Side-chain replacements in a nanobody against DinB

The target was the damage-inducible protein DinB, or possibly one domain of it, with this sequence: MLKLFQYNWQVRDEWFTLCEDMPDEELLKKRVGGFGSILHTLFHIVDVEYMWILGLRGEPVPEEPLFEEYASLQKVKNLSAQYHEKVKPFVTSWTNEMDSRKLSETDFNEEPISSRDAPIRRRVIECTHGEIIRHVIVHEIHHIGQLSIWAREIGKEPVSANLRGRGLFDN

The site combined hydrophobic side chains and histidines on helices with loops bearing acidic, nonpolar and basic residues.

The binder was a 115-residue nanobody (VHH), which started as: QLQLVESGGGLVQAGGSMRLSCAASRNIEDYLVGWHRQAPGKQRELVAKILFGSTDYADSVKGRFTISRDNTKNTVYLQMNSLKVEDTAVYYCAAKFGPNQRIYWGQGTQVTVSS

The two are predicted to dock like this:
């Protein structure tokens, strides 16, 4: 599990580097698919990873940033680095026992009529924490695939999707 | 901040159908989204919820109501069929990201089912 996050972080950094060679107008240009632009898609990747990791940590999720306030490559890179300070330690400390943890039994518990009839039983739509943390991995890979298409459309060689040869398994 | 706007309510005869929409100001693909309702003099109750591909319903609406989403439009729907007078309520859309997280609420849309 950790190795796939490390793959995503390497690939993301390489995409940030490739984007430094693109005009701002290409980064923001509206395109079909993903989140509509290269930069907005990178912002979405960064935001979703952080939101899920905070949710798994049990921490209050802050007010979500507006893309319009982060509509430059440097701002998205800075946000990614800032969020990584919490993401990396949590992912690094993950244990197999954490995989079976479930989300809250009560999803919208703003009006408890009575606890005896409440959805306390088993009435959550839920997945495990193990499913969620892996969803974060595959969610980024899915969106990165769209960036490869757009990079080719503007004449850039995409970042390699190859996991092999990245040095993640050389120990 | 996430904003939710409900629409599609109105007057409908018993046995009829109606579709409510909850338009979000940004992507809510990863949010738990729920439709709630509050009848006059009653407590607000969860009617349907969706998280990823999983859905769940209150027993009183199972088989009649369907929650769905269109992530390309940042919108969650509630299709209501075989409507009963008892379904008359203000319907609210709510979203939250995970356990112990802030709940975002829409303003509500009135559904009135006449006999």
């Amino acid at each position: 599990m950790l190795k796939l996050f490390q793959y995503n972080w390497q690939v993301r950094d390489e995409w940030f580097t490739l984007c430094e060679d693109m005009p701002d107008e290409e980064l923001l240009k509206k395109r079909v698919g993903g989140f509509g632009s290269i930069l907005h898609t990178l912002f979405h990747i960064v935001d979703v990873e952080y939101m899920w990791i905070l949710g798994l940590r049990g921490e209050p999720v802050p007010e979500e940033p507006l893309f319009e306030e982060y509509a430059s490559l440097q701002k998205v890179k800075n946000l990614s680095a800032q969020y990584h300070e919490k993401v990396k330690p949590f992912v690094t400390s993950w244990t197999n026992e954490m995989d079976s943890r479930k989300l809250s039994e009560t999803d919208f518990n703003e009006e408890p009529i009575s606890s005896r009839d409440a959805p306390i039983r088993r009435r959550v739509i839920e997945c495990t924490h193990g499913e969620i943390i892996r969803h974060v991995i595959v969610h980024e890979i899915h969106h990165i695939g769209q960036l490869s298409i757009w990079a080719r459309e503007i004449g850039k060689e995409p970042v390699s999707a190859n996991l092999r040869g990245r040095g993640l398994f050389d120990n | 901040q996430l904003q939710l706007v409900e629409s599609g309510g109105g007057l409908v005869q018993a046995g009829g159908s109606m579709r409510l929409s909850c338009a979000a100001s940004r992507n809510i693909e990863d949010y738990l989204v729920g439709w709630h309702r509050q009848a006059p003099g009653k407590q607000r109750e969860l009617v349907a919820k969706i998280l990823f591909g999983s859905t769940d319903y209150a027993d009183s609406v199972k088989g009649r109501f369907t929650i769905s989403r269109d992530n390309t439009k940042n919108t969650v729907y509630l299709q209501m069929n075989s409507l009963k007078v008892e379904d008359t309520a203000v319907y609210y859309c709510a979203a939250k990201f995970g356990p112990n997280q802030r709940i975002y609420w829409g303003q509500g849309t009135q559904v009135t089912v006449s006999s």

Numbering ran sequentially along each chain and did not follow an antibody scheme. All structures were computed, and every verdict on binding was a prediction drawn from a modeled interface, with nothing measured. Each mutant was made from and compared with the baseline, the best design up to that point. The starting nanobody could not be placed reliably on the target.

1. K49→S with D56→Y, both in CDR2, was predicted to be neutral. The pair removed a positive and a negative charge, but neither the baseline nor the mutant had a dependable pose from which to read contacts. The baseline was unchanged.

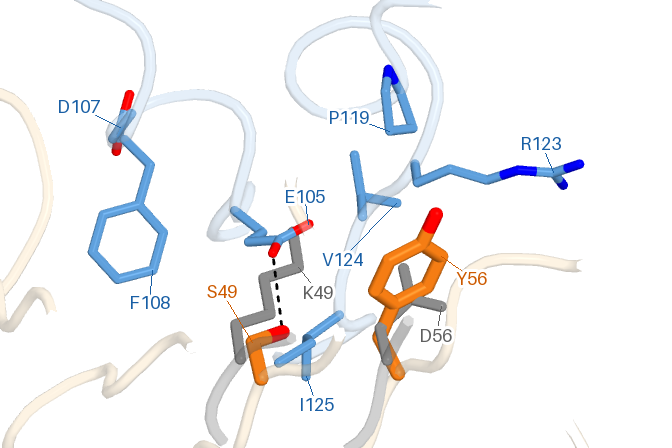
K49→S and D56→Y are shown with target D107, F108 and R123, with old side chains gray, new ones orange and target residues blue. Throughout, dashed lines are the polar contacts of just the one model drawn; a bond that most other predictions lack is treated as absent in the text.

2. R26→K and G34→E in CDR1, with F52→Y in CDR2, lowered predicted affinity. The mutant gained an acid in place of glycine and a hydroxyl on an aromatic ring. Its placement remained uncertain, so contacts could not explain the loss, and it was dropped.

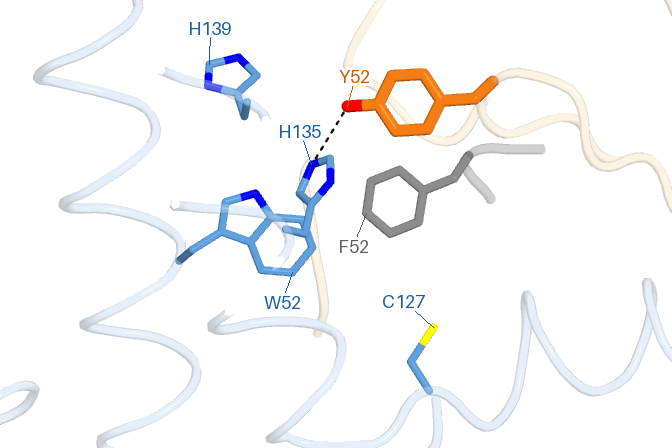
F52→Y is shown with target W52, C127, H135 and H139.

3. F52→Y alone was predicted to be neutral and was not kept. The pose was still unresolved, but the comparison suggested that the preceding loss involved R26→K, G34→E or both.

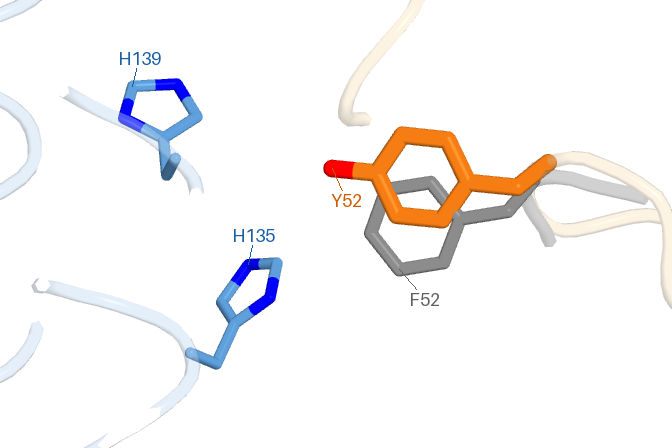
F52→Y is shown with target H135 and H139, the old binder laid onto the new pose.

4. D30→M and Y31→H in CDR1, with L51→D in CDR2, were predicted to be deleterious. One loop lost an acid and the other gained one. Without a trustworthy pose the cause stayed unknown, and the starting design remained the baseline.

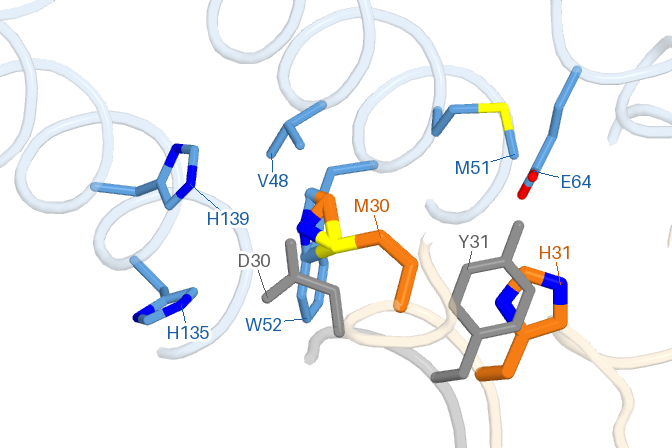
D30→M and Y31→H are shown with target M51, W52 and E64.

5. P99→S in CDR3 was predicted to be beneficial and became the baseline. The nanobody could now be placed, although the serine only grazed target S104 and E105. Proline restricts the backbone, so the gain may have come from freeing the loop to adopt a better shape.

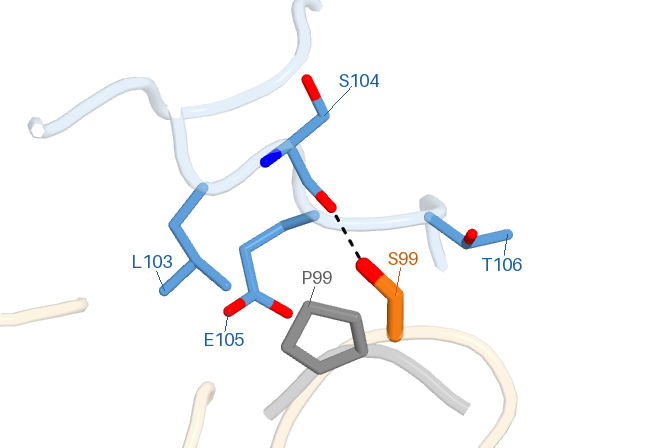
P99→S is shown with target L103, S104, E105 and T106.

6. G98→W in CDR3 raised predicted affinity and was kept. Glycine had scarcely reached target E105, whereas tryptophan lay against target G55, L103 and I132. The pose shifted, and binder N100 gained packing with target V61 and a hydrogen bond to its backbone. The large ring probably anchored the loop on a nonpolar patch that glycine could not cover.

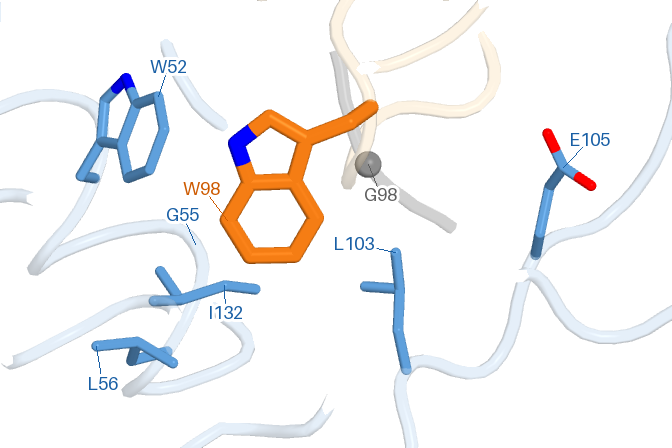
G98→W is shown with target W52, G55, L56, L103 and I132.

7. I103→V in CDR3 left predicted affinity about the same, and the baseline stood. Both side chains rested on target F108, suggesting that this contact did not need the extra carbon of isoleucine.

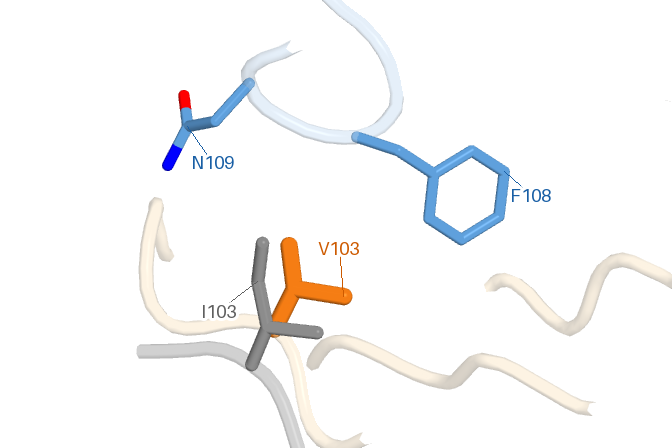
I103→V is shown with target F108 and N109.

8. With D30→T in CDR1 and F52→L in CDR2, predicted affinity was much higher, and both were carried forward. Aspartate had touched and hydrogen-bonded to target W52; threonine gave up that bond and packed against target M51 and W52. Leucine retained the phenylalanine's contacts with target W52 and I132 but exchanged C127 for H135. Elsewhere, binder E29 gained hydrogen bonds to target H44 and H139, and binder T72 met target F35. Removing a charge and trimming a ring may have seated the loops better on the helices, though neither replacement was tested alone.

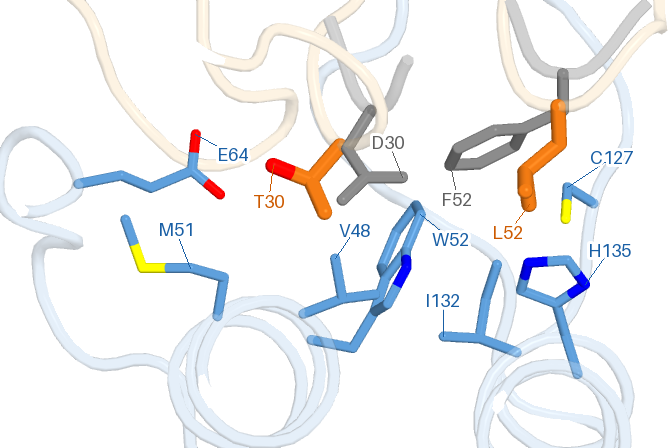
D30→T and F52→L are shown with target M51, W52, I132 and H135.

9. F97→L in CDR3 was predicted to be neutral and was not adopted. Leucine still reached target M51 and V61 but lost G55. Binder R26 and Y31 gained hydrogen bonds and binder T30 met target V48, while binder D56 lost its salt bridge to target R123. These changes may have offset one another.

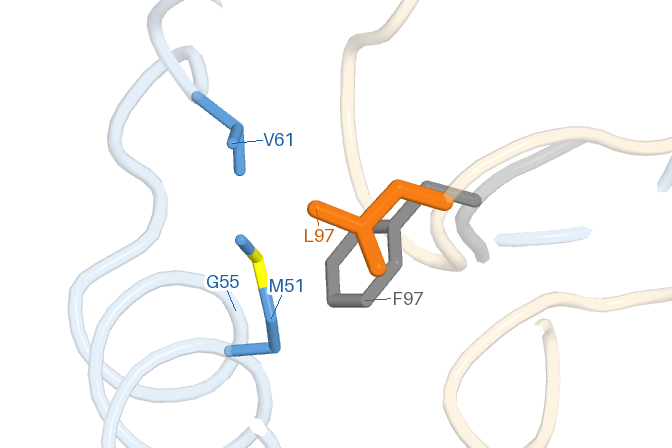
F97→L is shown with target M51, G55 and V61.

10. V33→M in CDR1, S54→L in CDR2 and I103→V in CDR3 were together predicted to be beneficial, giving a new baseline. Serine had only brushed target I125, whereas leucine packed against I125 and C127. Binder position 33 remained marginal to target F108, and binder V103 kept F108 while adding target E110. Binder E29 also reached target V48, and binder D59 formed a salt bridge with target R123. The leucine's hydrophobic contact was a plausible contributor, but its effect was not isolated.

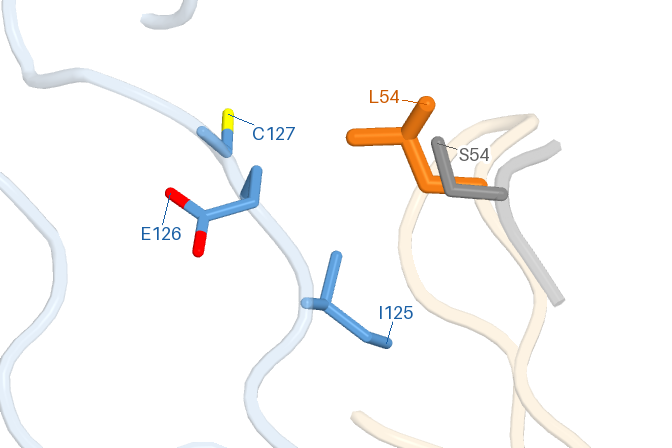
S54→L is shown with target I125, E126 and C127.

11. G53→D in CDR2 made essentially no difference to predicted affinity. Neither residue held a lasting contact with the target, which probably explained why the charge was tolerated. The baseline kept glycine.

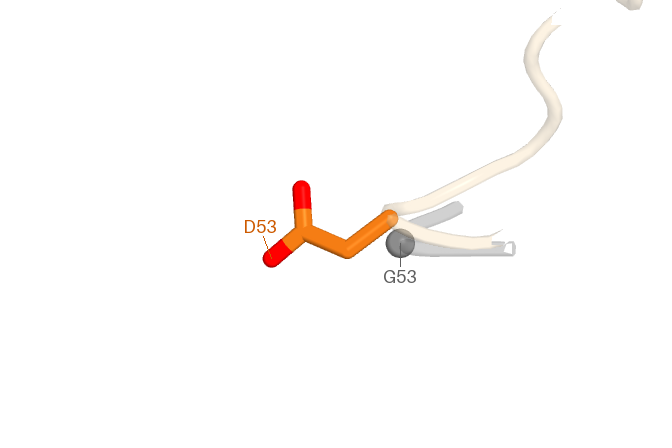
G53→D is shown with no target residue near enough to draw.

12. Predicted affinity was lower with L32→M and G34→W in CDR1, and both were discarded. Leucine had lain against target T106, D107 and F108; methionine kept only F108 and added I125. Glycine had skimmed target F108, and tryptophan merely skimmed E110. Binder H36 and L46 lost their contact with target F108, and binder K49 lost its hydrogen bond to the target T106 backbone. The added bulk may have displaced this target loop.

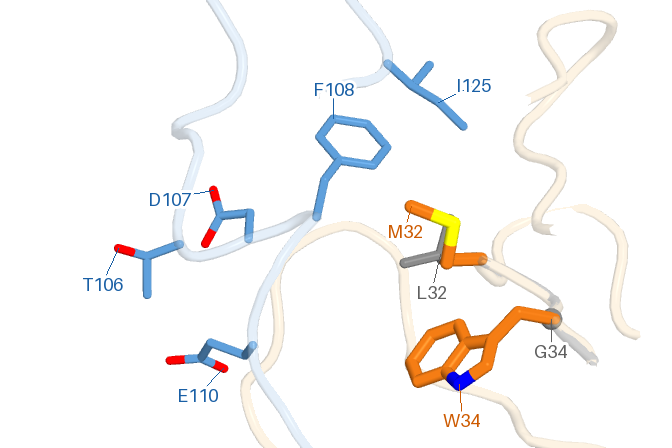
L32→M and G34→W are shown with target T106, D107, F108, E110 and I125.

13. R26→H in CDR1, G53→D in CDR2, and N100→G and Q101→T in CDR3 were predicted to be beneficial, and all were kept. Histidine packed against target E64 and L66, giving up the arginine's salt bridge to E63 and hydrogen bond to the E64 backbone. Binder D53 stayed clear of the target, and G100 lost a faint contact with target V61. Threonine only grazed target N109 and E110, whereas glutamine had hydrogen-bonded to E105 and N109. With polar bonds lost, the contacts did not explain the gain.

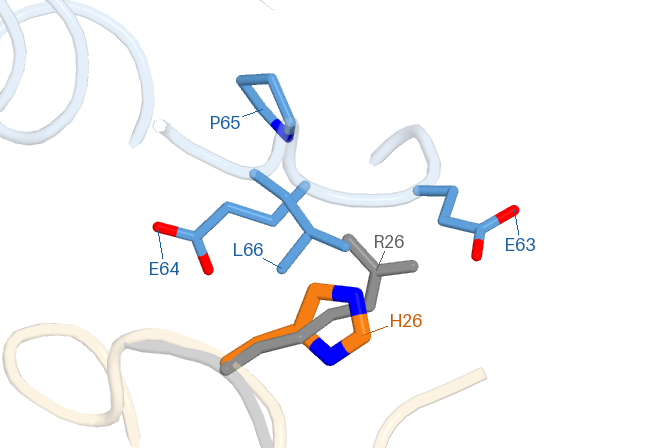
R26→H is shown with target E63, E64, P65 and L66.

14. L52→D in CDR2 with T101→Y in CDR3 was predicted to be strongly deleterious and was rejected. The nanobody took a different pose. Leucine had rested on target W52 and H135, but aspartate paired with target R123. Binder position 101 left the edge of target N109 and E110 to pack against W52, G55 and V61, with a backbone hydrogen bond to N109. A charge may have been unsuited to the aromatic patch, or tyrosine may have competed for it.

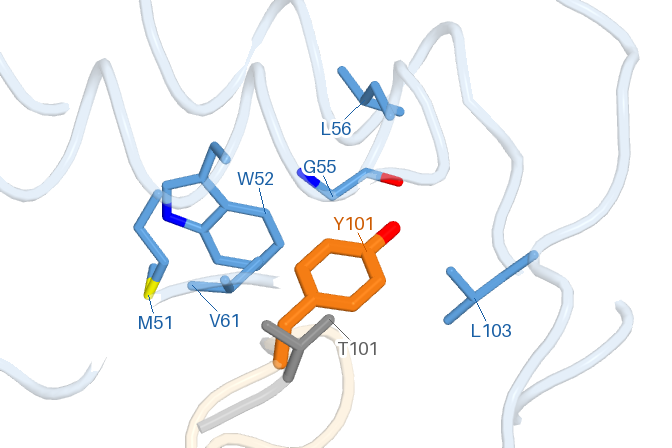
T101→Y is shown with target W52, G55 and V61, the old binder laid onto the new pose.

15. T30→W and M33→F in CDR1, with F97→V and V103→D in CDR3, gave lower predicted affinity and were not retained. Tryptophan added target V48 and E64 to the threonine's contacts, while binder position 33 still hardly met target F108. Binder V97 kept target V61 but lost M51, and binder E29 lost target V48. Aspartate remained against target F108 and hydrogen-bonded to the backbone of N109 and E110; binder H26 and N27 also gained hydrogen bonds. Lost packing, or a charge beside target F108, may have outweighed these additions.

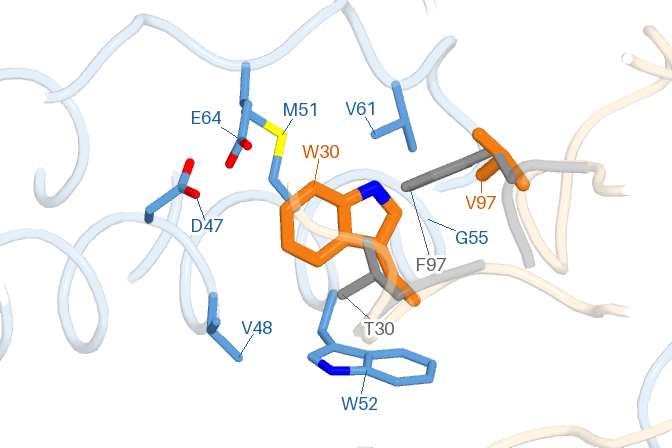
T30→W and F97→V are shown with target V48, M51, W52, V61 and E64.

16. Y31→F in CDR1 was predicted to be neutral, and tyrosine stayed. Either ring made only glancing contact with target E64, so the hydroxyl appeared to contribute little.

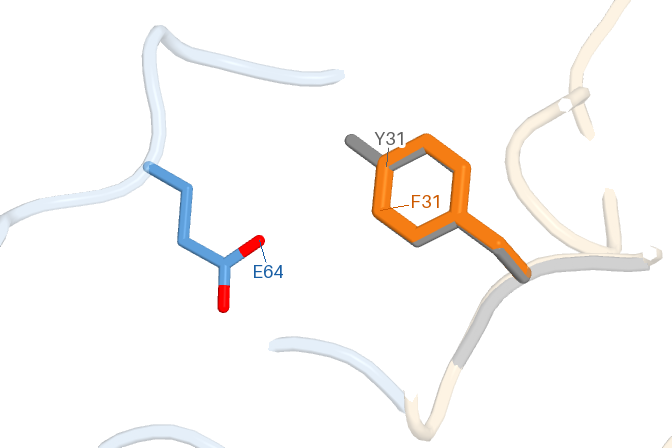
Y31→F is shown with target E64.

The best design was mutant 13, with much higher predicted affinity than the start and a confidently modeled interface. It carried R26→H, D30→T, V33→M, F52→L, G53→D, S54→L, G98→W, P99→S, N100→G, Q101→T and I103→V.

Its sequence was: QLQLVESGGGLVQAGGSMRLSCAASHNIETYLMGWHRQAPGKQRELVAKILLDLTDYADSVKGRFTISRDNTKNTVYLQMNSLKVEDTAVYYCAAKFWSGTRVYWGQGTQVTVSS

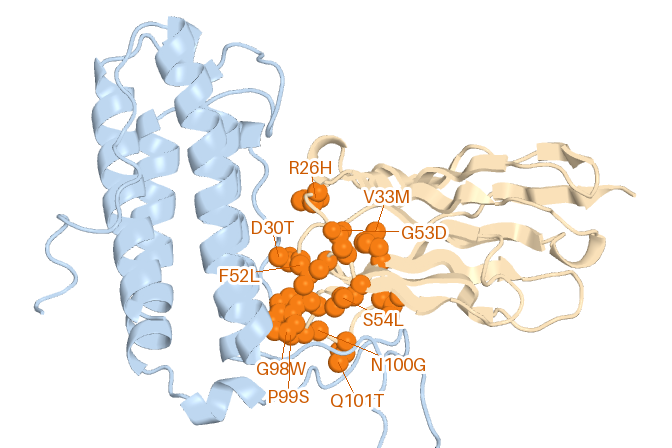
The whole final complex is shown with the target pale blue, the binder pale orange and side chains differing from the start as orange spheres.

The predictions favored a binder that covered the nonpolar surface around target W52 with uncharged side chains. The clearest evidence supported a large aromatic at binder position 98 and serine over proline at 99. As parts of combined replacements, threonine at 30 and leucine at 52 suited the helices, and leucine at 54 suited target I125 and C127. At binder position 97, phenylalanine or leucine served to cover target M51 and V61.

Target F108 formed a second center of packing, surrounded by binder L32, H36, L46, A94, K96 and position 103, where valine or isoleucine fitted. Polar contacts completed the modeled interface: binder E29 with target H44 and H139, binder K49 and K96 with the target loop backbone, and binder D56 and D59 with target R123. Binder positions 31 and 53 tolerated the replacements tried there singly.

The predictions disfavored combinations that put an acid at binder position 52 or 103, replaced glycine 34 with a larger residue, or shortened position 97 to valine, although none of these effects was isolated. On the whole, they favored well-fitted nonpolar packing around target W52 and F108 over additional hydrogen bonds.